# Anatomy of a designed interface on DnaJ homolog subfamily C member 17

The most distinctive feature of this site is a histidine, an aromatic and partly polar side chain on a helix that otherwise offers small alanines, a few larger nonpolar residues and many charges. The helix belongs to DnaJ homolog subfamily C member 17 from Neoptera, a member of the J-domain family of co-chaperones. The binder is a minibinder of 84 residues. Every structure and outcome described here is a model's computed opinion of the interface, and none was measured at the bench.

Target sequence: MSNINLKDVDLYELLGILSTAATQEVKKAYRKKALSCHPDKNPDNPKAAELFHQLSKALEILTDESARAAYDRVLNAKKAAKLRHRELDSKRRKLKEELEAREQQAEKFAKQYHGYISKTDEQKLQVTDKFSPAPAS

Starting binder sequence: MLTREEARREIERFRRELRRRLERAAGKEERDEAVEAFGRFVEWILEQALEFPPEEFEEIDEMLDRLLELAIRLEDRAAREARQ

Backbone model:
Amino acid sequence: MSNINLKDVDLYELLGILSTAATQEVKKAYRKKALSCHPDKNPDNPKAAELFHQLSKALEILTDESARAAYDRVLNAKKAAKLRHRELDSKRRKLKEELEAREQQAEKFAKQYHGYISKTDEQKLQVTDKFSPAPAS
Amino acid sequence: MLTREEARREIERFRRELRRRLERAAGKEERDEAVEAFGRFVEWILEQALEFPPEEFEEIDEMLDRLLELAIRLEDRAAREARQ
């Protein structure tokens, strides 16, 4: 069971602390939350076991200076990328709407032009037929 | 720029490379170097994914979540083995 949802909840949110929390604050938060889901108090409870595992991972990462620095780097990169992606996606949608509007205008013009050319060609053919019999005579 | 499928392949290739580096790491310096490389890779792949539609961007983000979990397990295992 590896449903750690880093997408939904980060390790700081899991512990209910700020990303600036000191190591002692991390340990204190871990102990407080781990009591409610500890296997001794929650036998045969898969949700409690998963939460306890997640809290244990959070403790290990956030109390190791190098691991915490790496985690913060990745967390910050993902957060920044999501914001930038949302902004770029919005710009792309506006451009797509503008291009579709231009394409619709071009299609309307092409239909009108095509109809005009076809009608004009028929009129030229009819005029030629009228004049052809007159000279023969 | 990478397509979604090319980005997926890059993540799978890096997963194998990360495993190899952490399994071969002799001490903390080599583990830290591997973890630093992982951070740079995450930044790089996310920059490529900025061009993706929302569904494809979310797929990459989810794959990076799974890679992060693996990186944590591999680093922890390597650290335990180094203490032996």

## The starting interface

The histidine is the target's His85. In the starting design, four binder residues met there: Leu50 on helix 2, Phe52 in the loop, and Pro54 and Phe57 on helix 3. From that point helix 2 ran along the target, with Leu46 against Ala77, Lys78 and Ala81, and Phe38 and Val42 against Val74. Helix 3 placed Leu68 against the target's Leu6, Tyr71 and Val74, and Ile72 against Ile61. Charged pairs framed this nonpolar strip: the binder's Glu43 with Arg73, Asp61 with Lys78 and Lys82, and Glu62 with Lys7.

Each variant below was compared with the working design, meaning the best design so far.

## Phe57 and Leu50 around His85

The first variant carried F57Q, on helix 3, and was predicted to diminish binding severely. Phe57 had covered the target's Ala81, Lys82 and His85, whereas with Gln57 the model found no dependable placement for the binder. A likely reason is that glutamine is polar and lacks the aromatic ring. The starting design remained the working design.

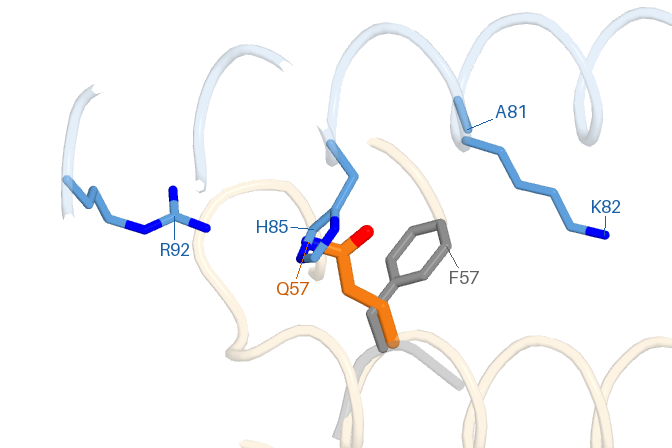
Close-up of F57Q, with the old side chain in gray, the new one in orange and the target's Ala81, Lys82, His85 and Arg92 in blue, the variant laid onto the earlier design's pose. Dashes in these pictures mark polar contacts in a single prediction; the text follows the consensus of the predictions, so the two can differ.

L50Q, on helix 2, came next, and it too ranked far lower. Leu50 had lain against the target's Ala81, Arg84, His85 and Leu88, while its backbone hydrogen bonded to Arg92. Gln50 kept only His85 and a hydrogen bond to Arg92. The binder shifted, and Glu43 lost its salt bridge with Arg73. Glutamine's polarity probably suits this largely nonpolar contact poorly. The edit was dropped.

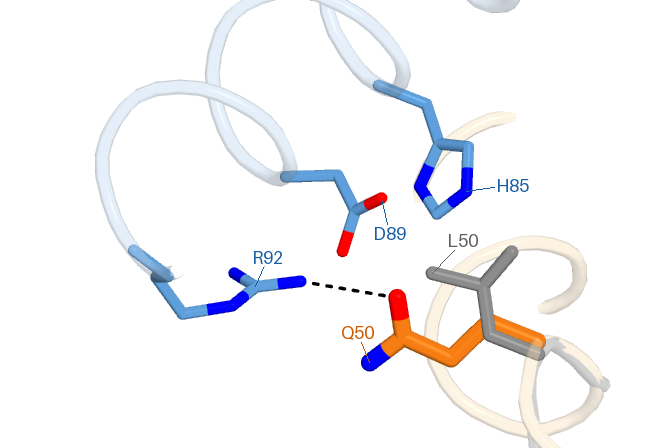
Close-up of L50Q with the target's His85, Asp89 and Arg92, the old binder laid onto the new pose.

The next variant joined two helix 2 edits, R40Q/L50Q, and was predicted to be very harmful. Arg40 had only grazed the target's Arg73, and Gln40 had no lasting contact. Gln50 again kept His85 alone among its nonpolar-side partners, this time without the bond to Arg92. The pose moved, bringing Val35 to Val74 but costing Glu43 its salt bridge with Arg73. L50Q had ranked far lower by itself, so the pair's result was consistent with that edit; the share of R40Q cannot be separated. The working design was unchanged.

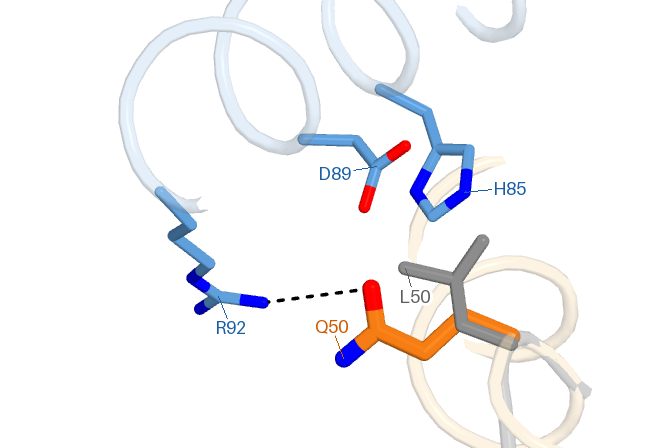
Close-up of the L50Q edit in R40Q/L50Q with the target's His85, Asp89 and Arg92, the old binder laid onto the new pose.

## Between Arg73 and the lysines

E36L, on helix 2, was predicted to be harmless, with no clear change in rank. Glu36 had only skimmed the target's Arg73, and Leu36 did the same, while the neighboring Glu43 gained contact with that arginine. An edge contact this light probably had little to lose. Without a gain, the edit was not carried forward, and Glu36 stayed.

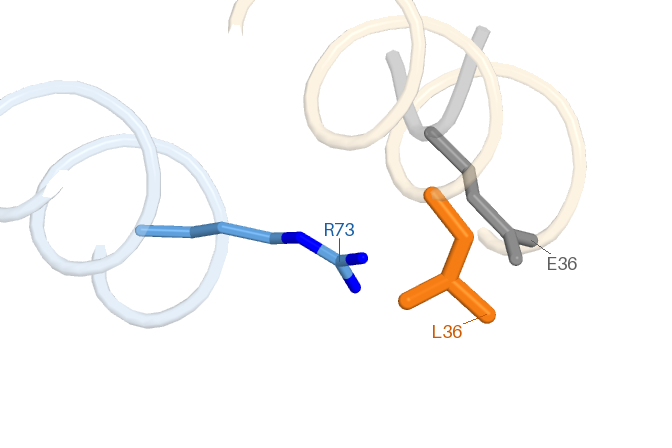
Close-up of E36L with the target's Arg73.

F57L returned to the helix 3 phenylalanine and was predicted to weaken binding greatly. Leu57 still met the target's His85 but no longer Ala81 or Lys82. Around it, Leu50 lost Ala81, Pro54 lost His85, and Asp61 lost its salt bridge with Lys78. Leucine is nonpolar, so polarity cannot be the whole story at this position; the smaller side chain and the missing ring are the likelier reasons here. Phe57 was retained.

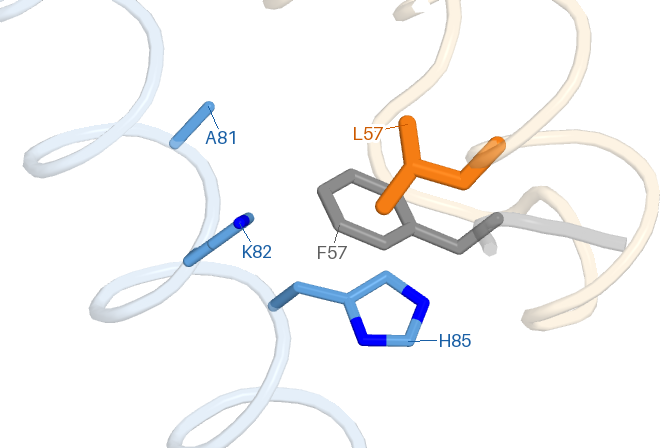
Close-up of F57L with the target's Ala81, Lys82 and His85.

F57Q/D61E changed two helix 3 residues at once and ranked far lower. Phe57 had covered Ala81, Lys82 and His85, and Asp61 had bridged Lys78 and Lys82; in the variant neither new residue had a reliably modelled position. F57Q had done comparable harm alone, which may account for the result, but this pair says little about D61E. Neither edit was kept.

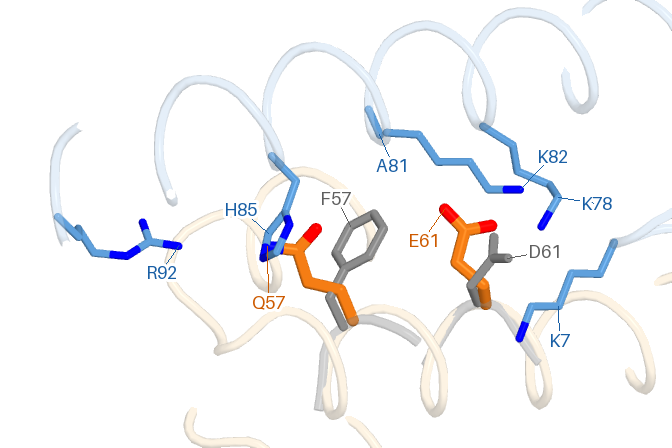
Close-up of F57Q/D61E with the target's Lys7, Lys78, Ala81, Lys82, His85 and Arg92, the variant laid onto the earlier design's pose.

## From Ser66 to His85

D32L, near the start of helix 2, was predicted to boost binding. Asp32 had hardly met the target's Ser66, whereas Leu32 settled against it. Nearby, the binder's Lys28 formed a salt bridge with Glu65, Val35 reached Ala69 and Phe38 reached Ala70. The larger nonpolar side chain probably made better use of this edge than the acid had. D32L was carried forward into a new working design.

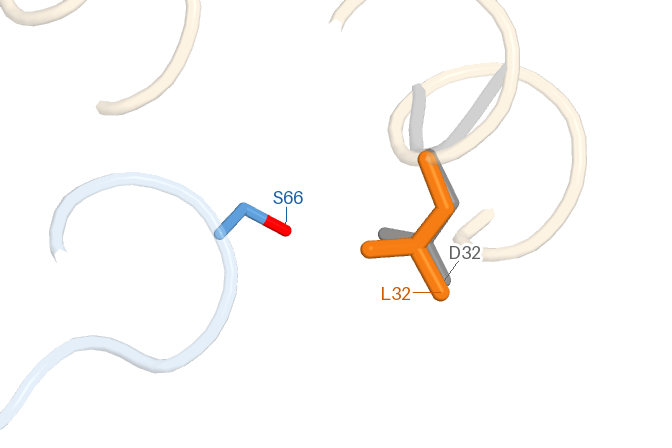
Close-up of D32L with the target's Ser66, the old binder laid onto the new pose.

A49H, at the far end of helix 2, was predicted to be harmful. Ala49 had lightly brushed the target's His85; His49 made no lasting contact of its own. Its neighbor Leu50 lost both His85 and the backbone hydrogen bond to Arg92, and Pro54 lost Asp89. Lys28 gained contact with Glu65, and Glu58 a salt bridge with Lys7, but these did not offset the drop. The bulkier side chain may have disturbed its neighbors. Ala49 stayed.

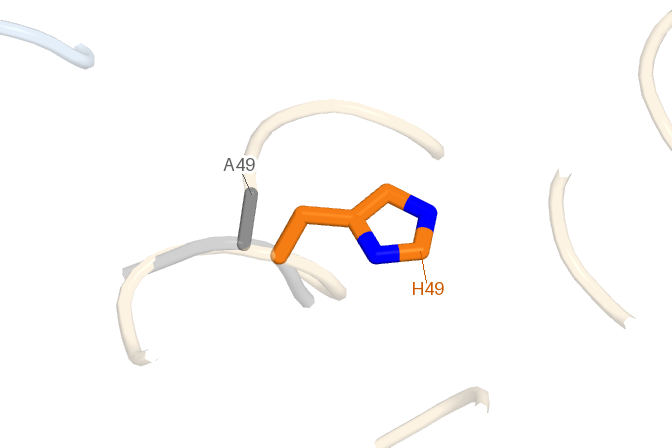
Close-up of A49H, where no target residue is close enough to be drawn.

## Glu65 and the alanines beside it

K28A, on helix 2, was predicted to be severely harmful. Lys28 had held a salt bridge with the target's Glu65, and with Ala28 the model could not position the binder with any assurance. Alanine carries no charge to pair with Glu65, which may explain part of the fall, though losing one surface salt bridge does not obviously explain so large an effect. Lys28 was kept.

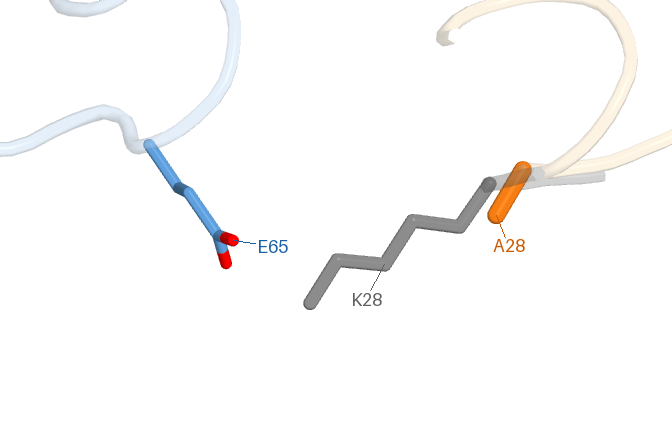
Close-up of K28A with the target's Glu65, the variant laid onto the earlier design's pose.

V35F/F57Q paired an edit on helix 2 with one on helix 3, and ranked far lower. Val35 had rested against the target's Ala69 and Ala70, and Phe57 against Ala81, Lys82 and His85; neither replacement was placed reliably. F57Q was already very harmful in the starting design, so V35F cannot be judged from this pair. The working design stood.

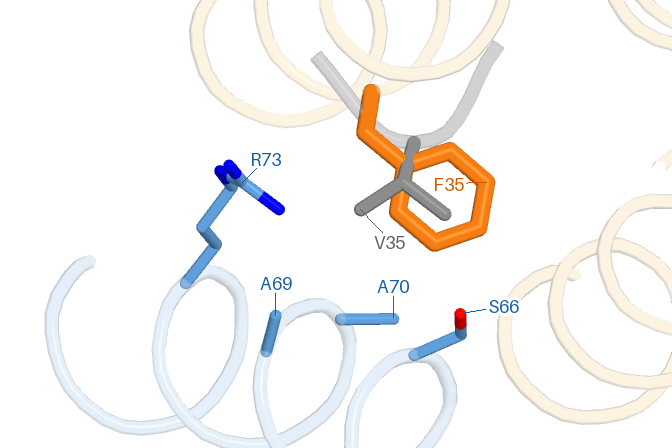
Close-up of the V35F edit in V35F/F57Q with the target's Ser66, Ala69, Ala70 and Arg73.

K28W/E47Q altered two charged residues of helix 2 and was predicted to diminish binding severely. Lys28 had bridged Glu65, and Glu47 had bridged the target's Arg84. Both replacements are uncharged, so neither could restore its salt bridge, and the modelled placement was again unreliable. K28A had shown position 28 to be sensitive, but the separate effect of E47Q remains unknown. Both original residues were kept.

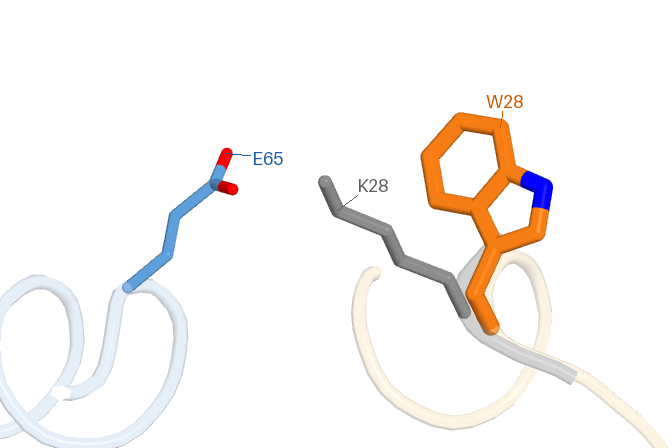
Close-up of the K28W edit in K28W/E47Q with the target's Glu65, the variant laid onto the earlier design's pose.

## Leu88, Arg73 and the lysine pair

L50W put a large aromatic residue on helix 2 in place of leucine, and its predicted effect was strongly harmful. Trp50 still lay against the target's Arg84 and Leu88 but lost Ala81, His85 and the backbone hydrogen bond to Arg92. Pro54 also lost Asp89, and Glu69 lost Leu6. Tryptophan is probably too large here, just as glutamine was probably too polar. Leu50 was retained.

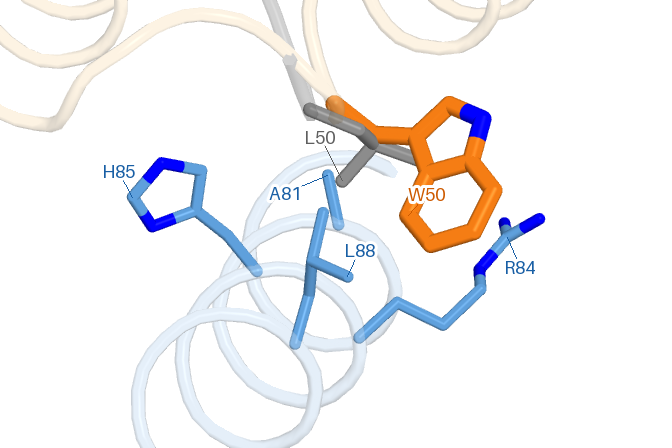
Close-up of L50W with the target's Ala81, Arg84, His85 and Leu88.

G39E, in the middle of helix 2, ranked lower. Gly39 had merely approached the target's Arg73, while Glu39 formed a salt bridge with it, as opposite charges would suggest. Yet Lys28 lost its salt bridge with Glu65, and Val35 lost Ala69 and Ala70. The new charged pair apparently did not make up for those losses. Gly39 stayed.

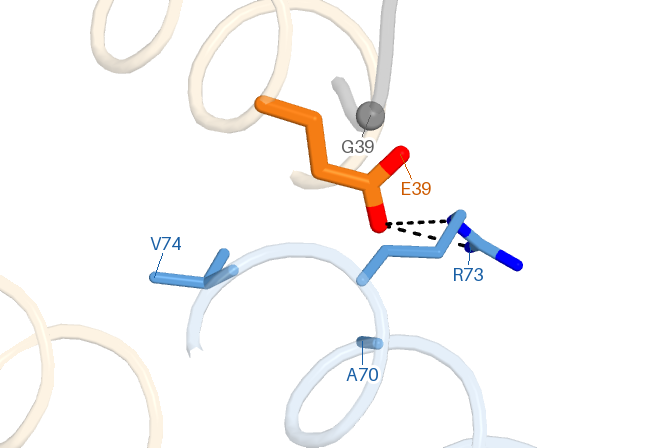
Close-up of G39E with the target's Ala70, Arg73 and Val74.

D61E, on helix 3, was predicted to be helpful. Asp61 had bridged the target's Lys78 and Lys82; Glu61 kept the salt bridge with Lys82 and lay along Lys78. Leu32 also gained contact with Glu65, and Asp76 no longer crowded the like-charged Asp64. Glutamate preserves the negative charge on a longer side chain, which may suit the two lysines better. D61E joined D32L in the working design.

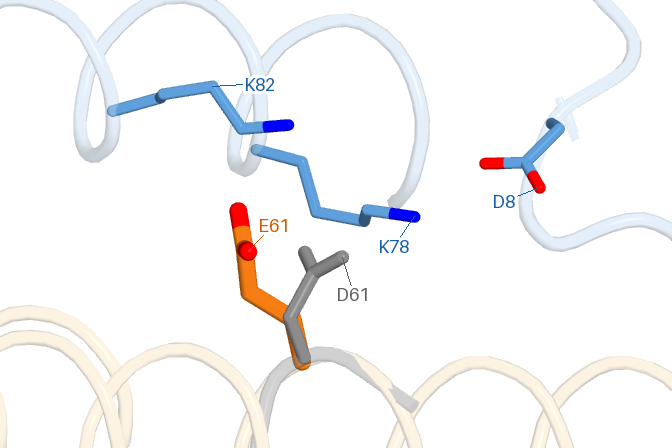
Close-up of D61E with the target's Asp8, Lys78 and Lys82.

## The outer faces and the Glu60 end

W44Y, on helix 2, was predicted to be harmless, leaving the rank essentially unchanged. Neither Trp44 nor Tyr44 had a lasting contact with the target, which fits the flat result. The edit was not carried forward.

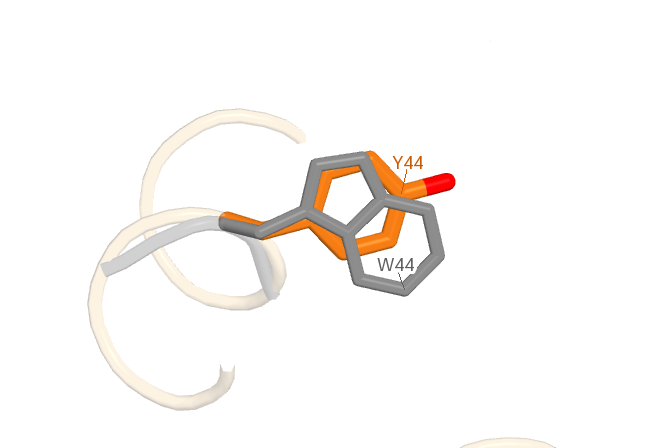
Close-up of W44Y, where no target residue is close enough to be drawn.

R31Y/E58D changed one residue on each helix and was predicted to be very harmful. Tyr31 gained contact with the target's Ser66, which Arg31 had barely reached. Asp58 lay loosely near Lys82, where Glu58 had been near Lys7. Meanwhile Leu32 lost Glu65 and Ser66, and Phe38 lost Ala70. Tyr31 may have displaced Leu32 from Ser66, but the contacts do not fully explain so large a drop, and the two edits cannot be separated. Both were dropped.

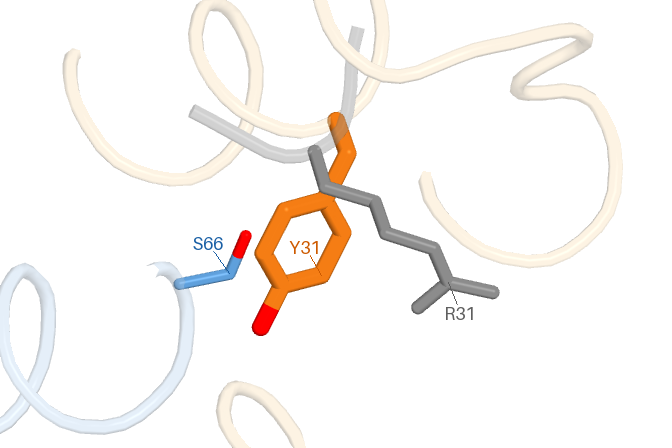
Close-up of the R31Y edit in R31Y/E58D with the target's Ser66.

A37W/D76L combined a helix 2 edit with one on helix 3 and ranked higher. Position 37 had no lasting target contact before or after. Asp76 had sat near the like-charged Glu60, whereas Leu76 lay against Glu60, Asp64 and Ala67. Ile72 gained Tyr71, Glu75 a hydrogen bond to Ser66, and Arg80 a salt bridge with Glu60. Removing a negative charge from an acidic edge is a plausible benefit, but no variant isolated either edit. Both were carried forward.

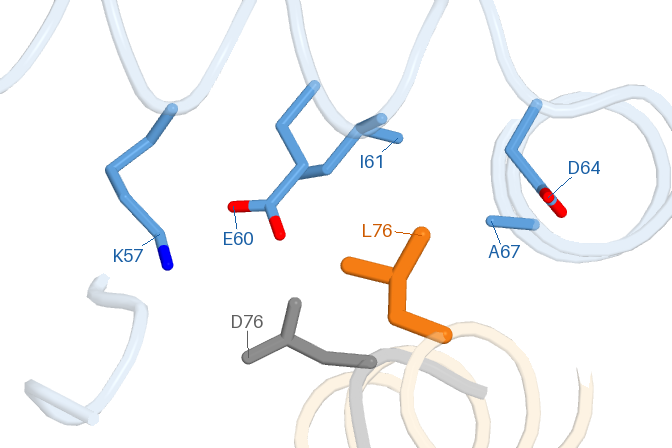
Close-up of the D76L edit in A37W/D76L with the target's Lys57, Glu60, Ile61, Asp64 and Ala67.

## The final design

The best design overall was therefore the last working design, the starting binder with D32L, D61E, A37W and D76L. It was predicted to bind far better than the start, with a confidently modelled interface.

Final binder sequence: MLTREEARREIERFRRELRRRLERAAGKEERLEAVEWFGRFVEWILEQALEFPPEEFEEIEEMLDRLLELAIRLELRAAREARQ

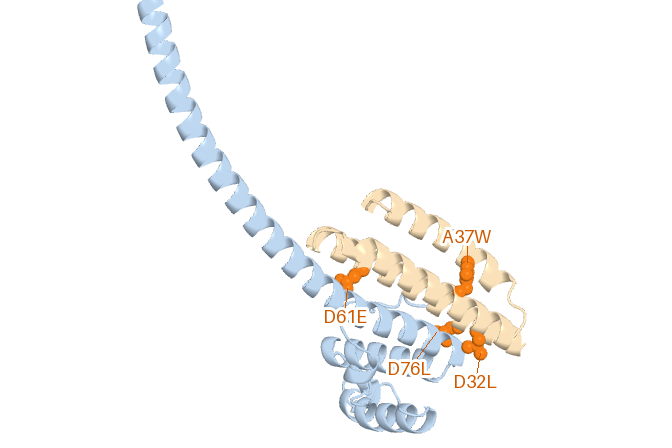
The whole final complex, with the target in pale blue, the binder in pale orange and the side chains that differ from the start as orange spheres.

## What this target wants from a binder

The predictions favor a nonpolar strip bordered by matched charges. Around His85, position 57 calls for phenylalanine: both leucine and glutamine ranked far lower. Position 50 calls for leucine, since glutamine and tryptophan both fared badly. Leu46, Val42, Phe38 and Leu68 continue the strip across Ala81, Ala77, Val74 and Tyr71, although none of them was varied.

At the Ser66 end, leucine was favored over aspartate at position 32, and lysine at position 28 faces Glu65. Alanine there was very harmful, and tryptophan failed too, though only alongside E47Q. Leucine at position 76 looks promising beside Glu60 and Asp64, but its benefit remains tied to A37W.

The target's lysines and arginines favor acids. Glutamate at 61 ranked above aspartate beside Lys78 and Lys82, while Glu43 and Glu62 pair with Arg73 and Lys7 but went untested. An added charge is not always a gain, as G39E showed: its salt bridge came with losses elsewhere and a lower rank.

The predictions therefore advise against polar or poorly sized replacements at 50 and 57, loss of the positive charge at 28, and larger side chains at 39 and 49, at least of the kinds tried. Positions 36 and 44 tolerated the single changes made there, and so offered little to gain.